# A nanobody against an SCP-2 sterol transfer family protein

The target was an SCP-2 sterol transfer family protein from an unclassified bacterium, possibly a single domain of a longer chain. The site lay across helices, a short strand and adjoining loops, and mixed hydrophobic side chains with polar and charged ones.

Target sequence: MAVTCAEIFARMPEQFDAEVAGDWDAKVAYKIEGEGGGNWAMTVSNGSCSVAQGEVDDATATIITDCETWVGIAEGSVEPTTAFMTGKIRIEGNMADVMKAQKVIKRADA

Starting nanobody sequence: DVQLQESGGGLVQAGGSLRLSCAASGSTNNIIALGWWRQAPGKEREFVARIALFGPTTLADSVKGRFTISIDSAENTLALQMNRLKPEDTAVYYCFAQTSRSYWGQGTQVTVSS

Predicted complex (target, then binder):
């Protein structure tokens, strides 16, 4: 069975690396377009990570993509730099927070 | 276009520390990687450290364990913490940003005296 976007977001807190996060606090929004998509927000606070479904108005950065692309990245069939360079991933707001968000979530794909 | 401005270079004794900073401005939402390169007199420019939007943070073998690259999200700057500096670390240090094109700062001189 294929992994869904919702499953990817539900597993994010399990992949959180508090040591890498240190004292970084942020909220990053994810807008996932297309079938199976939706809105999620990752909140990092006091060395803890939670992910909630829904729109938020207090995120410092937003990652925008579609569900097919996001699942492909998680499964290794889509190279994320290429997806970004071809416009399949877009970023709004604080780029430093997006880069940090990508570092604090340990990928379990090895 | 991305504009990069380095700061924090200077003269330091061997064994000492320096922290370099790089401020990025312009079209920064397209950046896929930020990093540091250096060029010593008479040598080719060499890689020091890179932090990528996707993928791992990497450091050159010659600086692993001594240098740390980080992003300061409050100040929106790239930093290079350089500890246990050696005379062979003497170089001009360049901030580097990658989008579809490569962008470089003007460089900041780091001089490590024995």
């Amino acid at each position: 069975m294929a992994v869904t976007c919702a499953e990817i977001f539900a597993r994010m807190p399990e992949q959180f690396d508090a040591e890498v996060a240190g004292d970084w606090d942020a909220k990053v929004a994810y807008k996932i377009e297309g079938e199976g998509g939706g809105n999620w927000a990752m909140t990092v606070s006091n060395g803890s990570c939670s992910v909630a479904q829904g729109e938020v108005d207090d995120a410092t950065a937003t990652i925008i993509t579609d569900c097919e692309t996001w699942v492909g990245i998680a499964e290794g069939s889509v190279e994320p730099t290429t997806a970004f360079m071809t416009g399949k991933i877009r970023i709004e707001g604080n780029m430093a927070d997006v880069m940090k968000a990508q570092k604090v979530i340990k990928r379990a794909d090895a | 276009d991305v504009q990069l401005q380095e700061s924090g270079g200077g003269l330091v004794q061997a064994g000492g520390s320096l922290r370099l900073s790089c401020a990025a401005s312009g079209s920064t939402n397209n950046i896929i990687a930020l990093g540091w390169w250096r060029q010593a007199p008479g040598k080719e420019r060499e890689f020091v450290a890179r932090i990528a939007l996707f993928g791992p943070t990497t450091l050159a073998d010659s600086v692993k364990g001594r240098f740390t690259i980080s992003i300061d999200s409050a100040e929106n700057t790239l930093a290079l913490q350089m500890n246990r500096l050696k005379p062979e670390d003497t170089a001009v240090y360049y901030c580097f940003a990658q989008t579809s094109r490569s962008y470089w700062g003007q460089g900041t001189q780091v001089t490590v005296s024995s």

All structures and outcomes described here were computed, and none was measured. Residues are numbered sequentially along each chain, not by an antibody scheme. At each step a script edited the best design so far, called the parent.

At the start, the binder's CDR1 lay against target Thr81, Phe84 and Met85, while CDR2 reached from target Pro80 to Lys103. In the framework, binder Ile71 touched target Ala96, and binder Ser73 hydrogen-bonded to target Asp97.

## CDR2 and the hydrophobic patch

Step 1 was N29D+F54L. Binder Asn29 had grazed the target around Ile91 to Gly93, while binder Phe54 had rested against target Pro80, Phe84, Ile89 and Gln102. Predicted binding was weaker, and the variant could not be placed reliably. Leucine may have covered less surface than the ring, although the new aspartate could also have contributed.

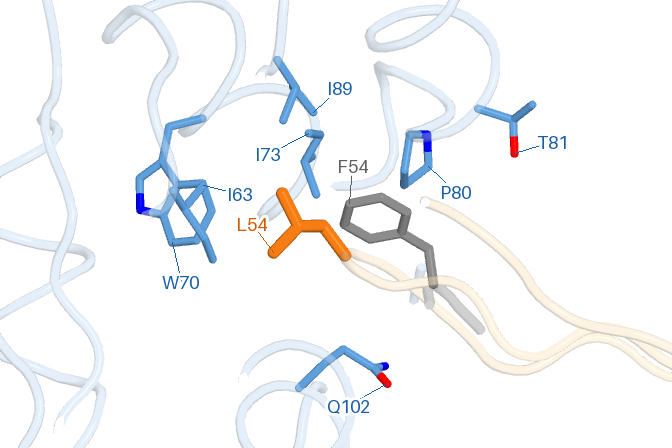
F54L is shown near target Pro80, Ile89 and Gln102, with the old side chain gray, the new one orange and target residues blue. In every panel, a dashed line is a polar contact in that particular model; the text follows the consensus of the predictions, so the two can differ.

Step 2, N29M+L53F, changed the same peripheral asparagine along with binder Leu53, which had touched target Phe84, Ile91 and Met99. This was a poorer predicted binder, with an uncertain pose. The ring may have crowded the patch, but the two edits were not separated.

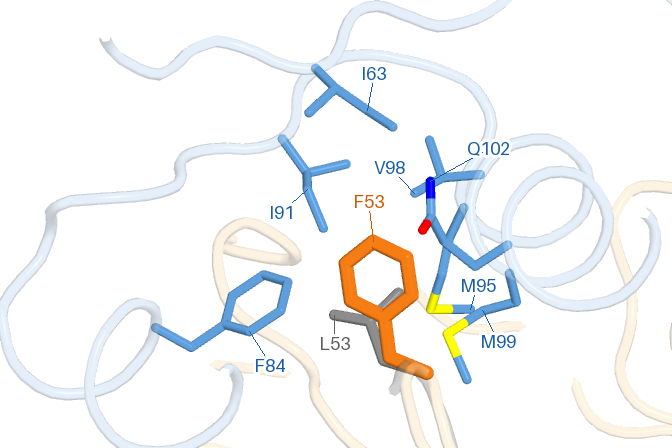
L53F is shown among target Phe84, Ile91, Val98 and Met99.

Step 3 was I51G+S100G. Binder Ile51 had leaned on target Lys103, and binder Ser100, in CDR3, had just reached target Met85. Predicted binding was reduced, and no dependable pose emerged. The glycines removed side chains and may have loosened either loop.

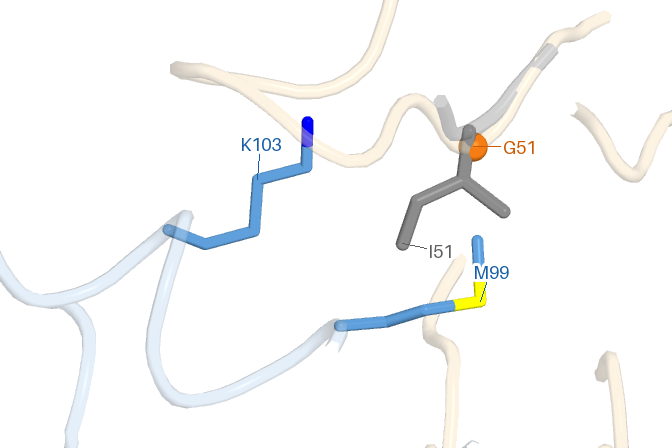
I51G is shown near target Met99 and Lys103, with the variant laid onto the parent's pose.

Step 4, L53W, altered only the binder leucine beside target Phe84, Ile91 and Met99. The variant was expected to be a weaker binder. Its contacts were uncertain, but the result suggested that the bulky indole did not fit the space, however hydrophobic it was.

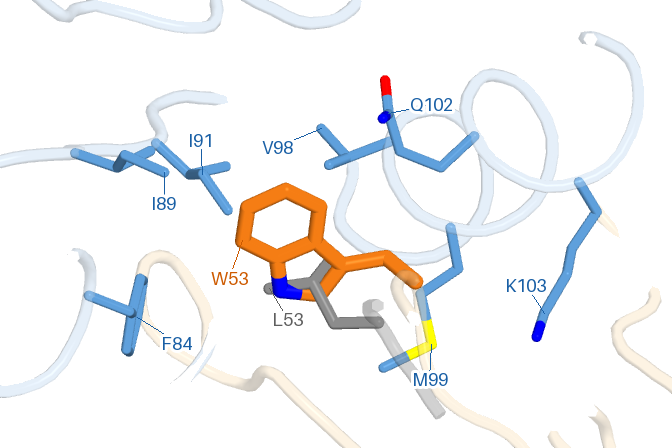
L53W is shown with target Phe84, Ile91, Met99 and Gln102.

## The surface around target Phe84 and Met85

Step 5, I32Y, replaced a CDR1 isoleucine that had lain against target Thr81, Phe84 and Met85. Predicted binding was essentially unchanged, and the edit was not kept. No reliable pose showed what the tyrosine did.

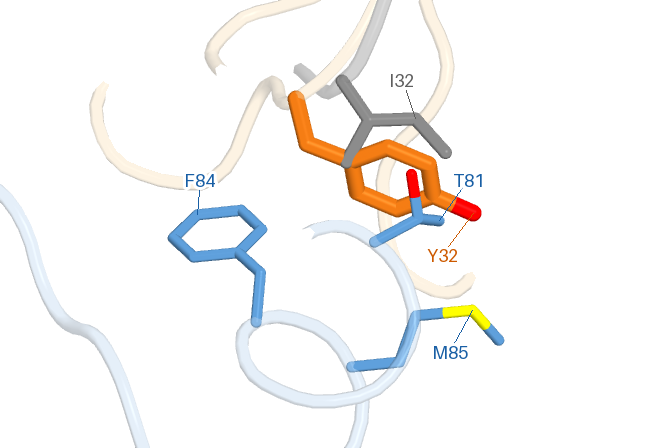
I32Y is shown beside target Thr81, Phe84 and Met85.

Step 6, L53Y, returned to the binder's contact with target Phe84, Ile91 and Met99. Predicted binding was weaker, and the placement was unresolved. Designs with three different aromatic residues here had now fallen behind, which pointed to a limit on size. The starting design remained the parent.

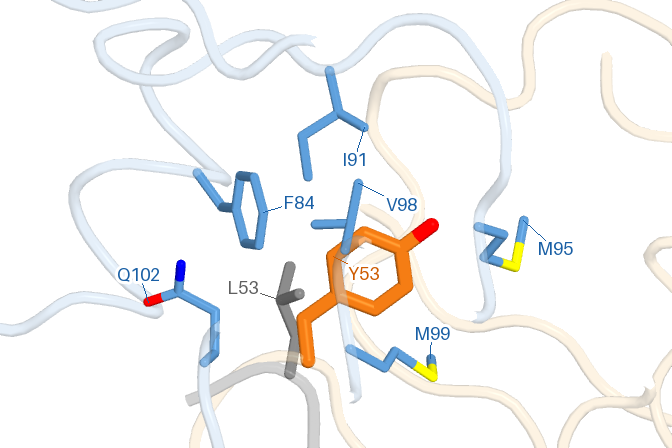
L53Y is shown among target Phe84, Ile91, Met95 and Met99.

Step 7, S100K, changed the CDR3 serine that had only brushed target Met85. The result was a better predicted binder and became the parent. Binder Lys100 now packed against that methionine. The gain probably came from the reach of lysine's hydrocarbon stem, since no salt bridge appeared.

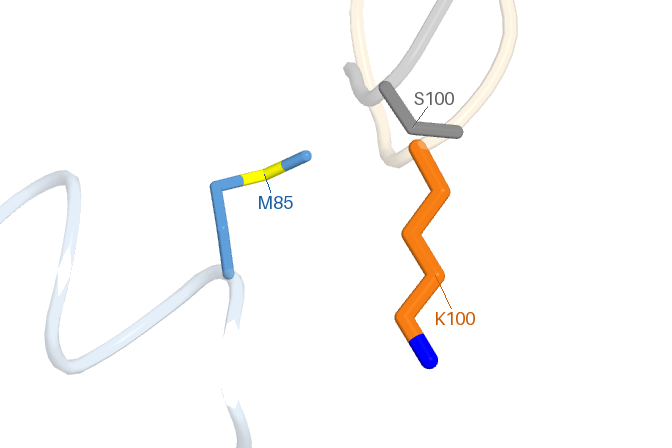
S100K is shown next to target Met85.

Step 8 was L53K. In the new parent, binder Leu53 was surrounded by target Phe84, Ile91, Met95, Val98 and Met99. Predicted binding was far weaker, with no trustworthy pose. Burying lysine here would probably have stripped water from its charge without supplying a partner.

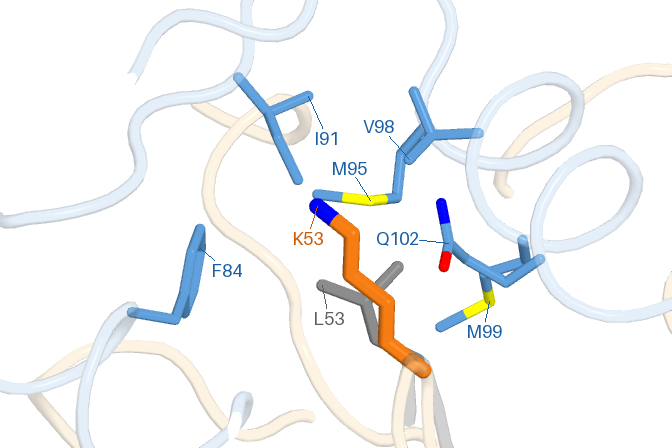
L53K is shown amid target Phe84, Ile91, Val98 and Met99, with the variant laid onto the parent's pose.

Step 9 applied I32Y to the parent carrying S100K, in which binder Ile32 still touched target Thr81, Phe84 and Met85. Predicted binding was improved, and the edit was carried forward. Binder Tyr32 met the same residues, perhaps covering them more fully with its flat ring. The edit had been neutral in step 5, so its benefit seemed to depend on binder Lys100, which shared target Met85 with it. The contacts did not reveal how.

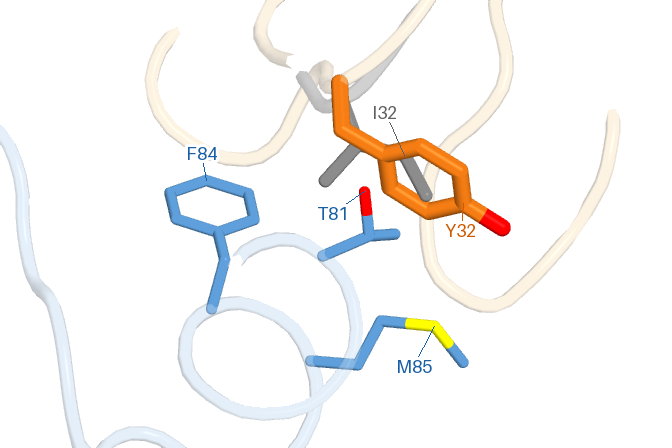
I32Y is shown against target Thr81, Phe84 and Met85.

Step 10, Y32H, exchanged that tyrosine on target Thr81, Phe84 and Met85 for histidine. This was a much poorer predicted binder, and its contacts could not be assigned. A smaller, more polar ring was probably a poor match for the phenylalanine and methionine surface.

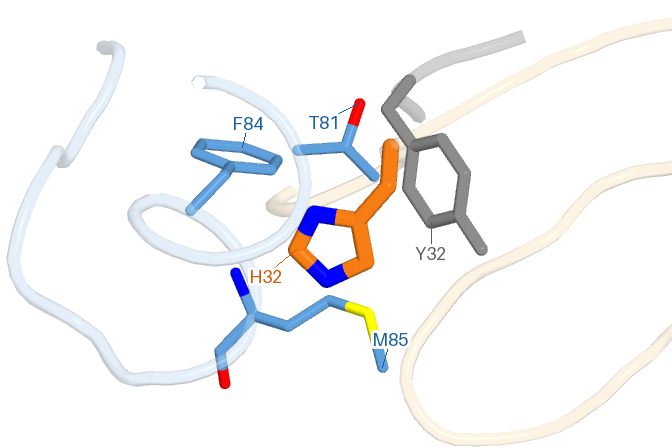
Y32H is shown with target Thr81, Phe84 and Met85.

## The CDR2 turn and neighbouring CDR1

Step 11, A52R, changed a binder alanine whose backbone had hydrogen-bonded to target Lys103. Predicted binding was sharply reduced, and the pose was in doubt. Arginine may have been too large for the turn, or its charge may have been repelled by that lysine.

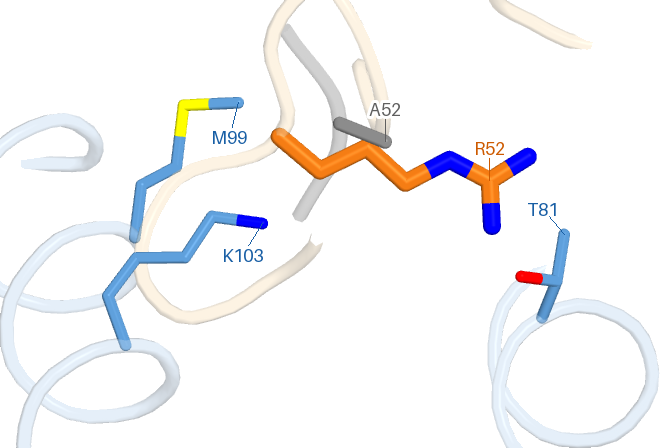
A52R is shown near target Thr81, Met99 and Lys103, with the variant laid onto the parent's pose.

Step 12 was N29S+G55D. Binder Asn29 still skimmed the target around Glu92, and the backbone of binder Gly55 hydrogen-bonded to target Lys103. The design was expected to be a weaker binder and had no settled pose. Aspartate may have been unwelcome near target Glu79, though the serine's share was unknown.

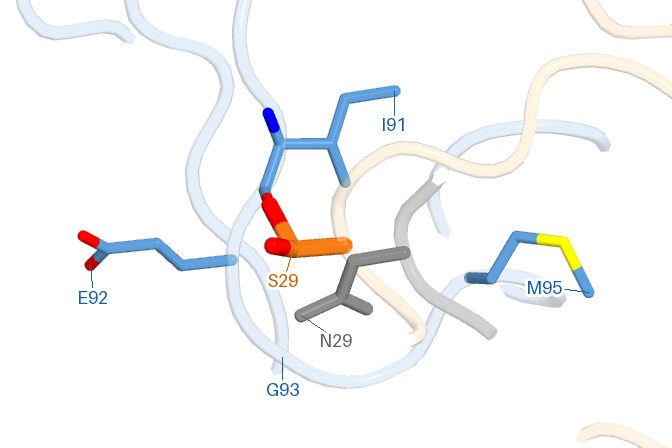
N29S is shown beside target Ile91, Glu92, Gly93 and Met95.

Step 13 was Y32N+F54I. Binder Tyr32 had covered target Thr81, Phe84 and Met85, and binder Phe54 had met target Pro80, Phe84 and Gln102. Predicted binding was much weaker, and the new contacts were unclear. Removing both rings from around target Phe84 probably cost packing, in line with the earlier edits at these positions.

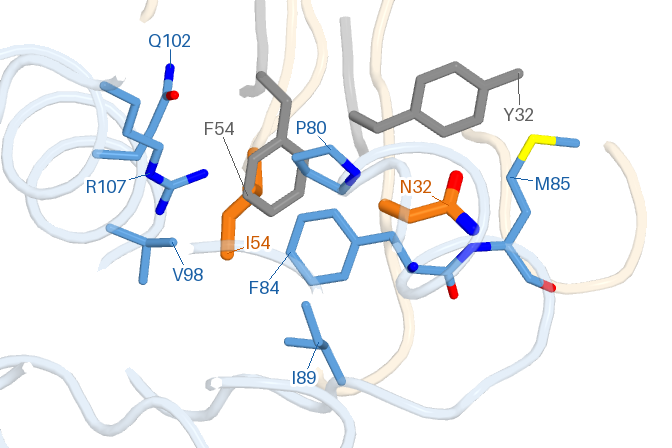
Y32N+F54I is shown with target Pro80, Phe84, Met85 and Gln102.

Step 14 was L53V+G55R. Binder Leu53 had touched target Phe84, Ile91, Val98 and Met99, while binder Gly55 had made its backbone hydrogen bond to target Lys103. Predicted binding was far stronger, and both edits passed into the parent.

Binder Val53 kept target Phe84, Val98 and Met99 and traded Ile91 for Gln102. Binder Arg55 gave up the backbone bond, formed a salt bridge with target Glu79 and lay against Pro80. Elsewhere, binder Ala24 reached target Met95, and binder Asn29 touched target Glu92 and hydrogen-bonded to the Gly93 backbone. The smaller valine may have let the nanobody settle closer while arginine supplied a complementary charge, but neither edit was tested alone.

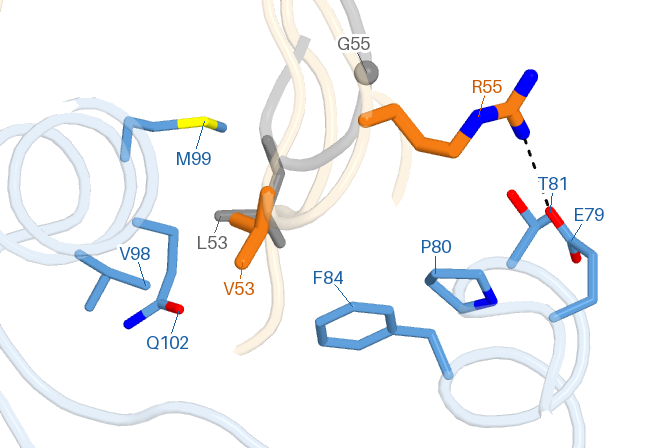
L53V+G55R is shown with target Glu79, Pro80, Phe84, Val98 and Met99.

## The surfaces flanking target Gln102

Step 15, T57W, replaced a CDR2 threonine that had made only glancing contact with target Lys103. The variant was expected to be a stronger binder and became the parent. Binder Trp57 lay on target Met99 and Lys103, where its broad ring probably covered nonpolar surface beyond threonine's reach. Binder Ile51 also gained target Met99, and binder Ile71 gained packing and a backbone hydrogen bond with target Lys100. Binder Asn30 lost its contact with target Arg90.

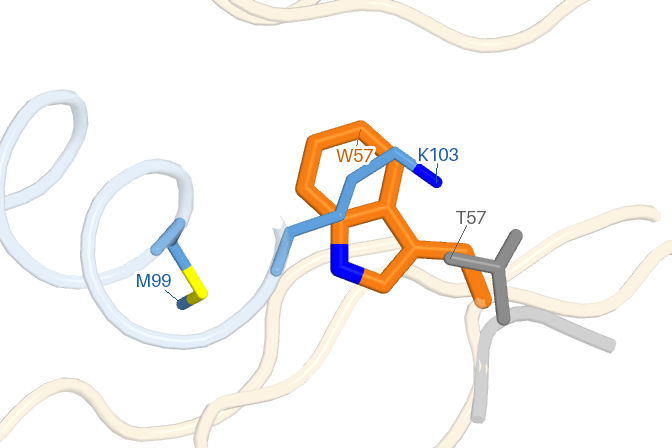
T57W is shown beside target Met99 and Lys103.

Step 16 was F54L alone. Binder Phe54 by then sat among target Trp70, Ile73, Pro80, Phe84, Ile89 and Gln102. Predicted binding was greatly reduced, and the parent was retained. Of those partners, binder Leu54 kept only Trp70 and Pro80, while adding a backbone hydrogen bond to target Arg107. Binder Val53 and Ile71 gained target Ile91 and Met95, respectively, but binder Ala24 left Met95 and binder Asn30 lost its hydrogen bonds to Ile91. Leucine apparently could not fill the pocket as the ring had.

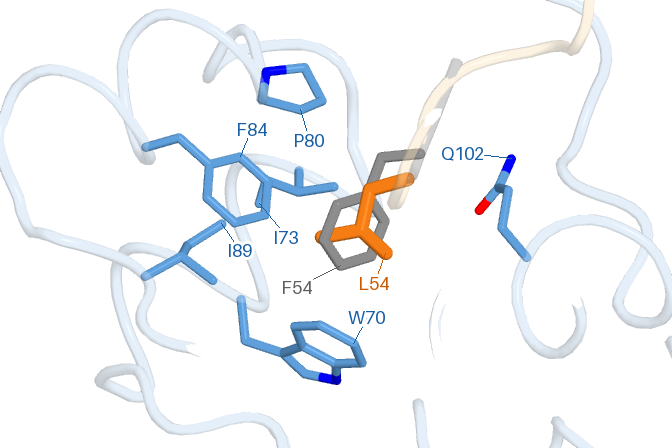
F54L is shown among target Trp70, Ile73, Pro80, Phe84, Ile89 and Gln102.

## The interface as a whole

The best design came from step 15 and carried I32Y+L53V+G55R+T57W+S100K. It was a far better predicted binder than the start, and its interface was modelled with confidence.

Final sequence: DVQLQESGGGLVQAGGSLRLSCAASGSTNNIYALGWWRQAPGKEREFVARIAVFRPWTLADSVKGRFTISIDSAENTLALQMNRLKPEDTAVYYCFAQTKRSYWGQGTQVTVSS

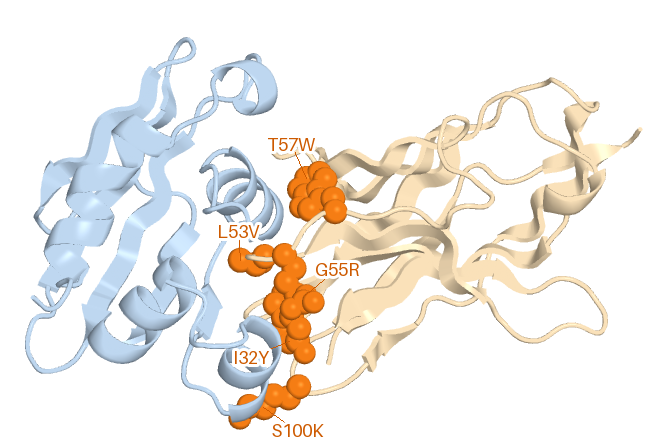
The whole final complex is shown with the target pale blue, the binder pale orange and the side chains that differ from the start as orange spheres.

The predictions favored a closely fitted hydrophobic centre. On the binder, that meant phenylalanine at 54 in the pocket by target Trp70 and Phe84, a compact aliphatic residue at 53, and tryptophan at 57 over target Met99 and Lys103. They also favored tyrosine at 32 together with lysine at 100 around target Met85, and, alongside valine at 53, arginine at 55 facing target Glu79. Binder Asn29 and Asn30 added hydrogen bonds to the target's backbone, while framework Ala24, Ile71, Ser73 and Asn76 extended the modelled interface.

The predictions disfavored aromatic residues or lysine at binder position 53, aliphatic replacements at 54, smaller polar residues at 32, and arginine at 52. Glycines at 51 and 100, aspartate at 55 and replacements of Asn29 also accompanied weaker predicted binding, although each was seen only in a paired edit.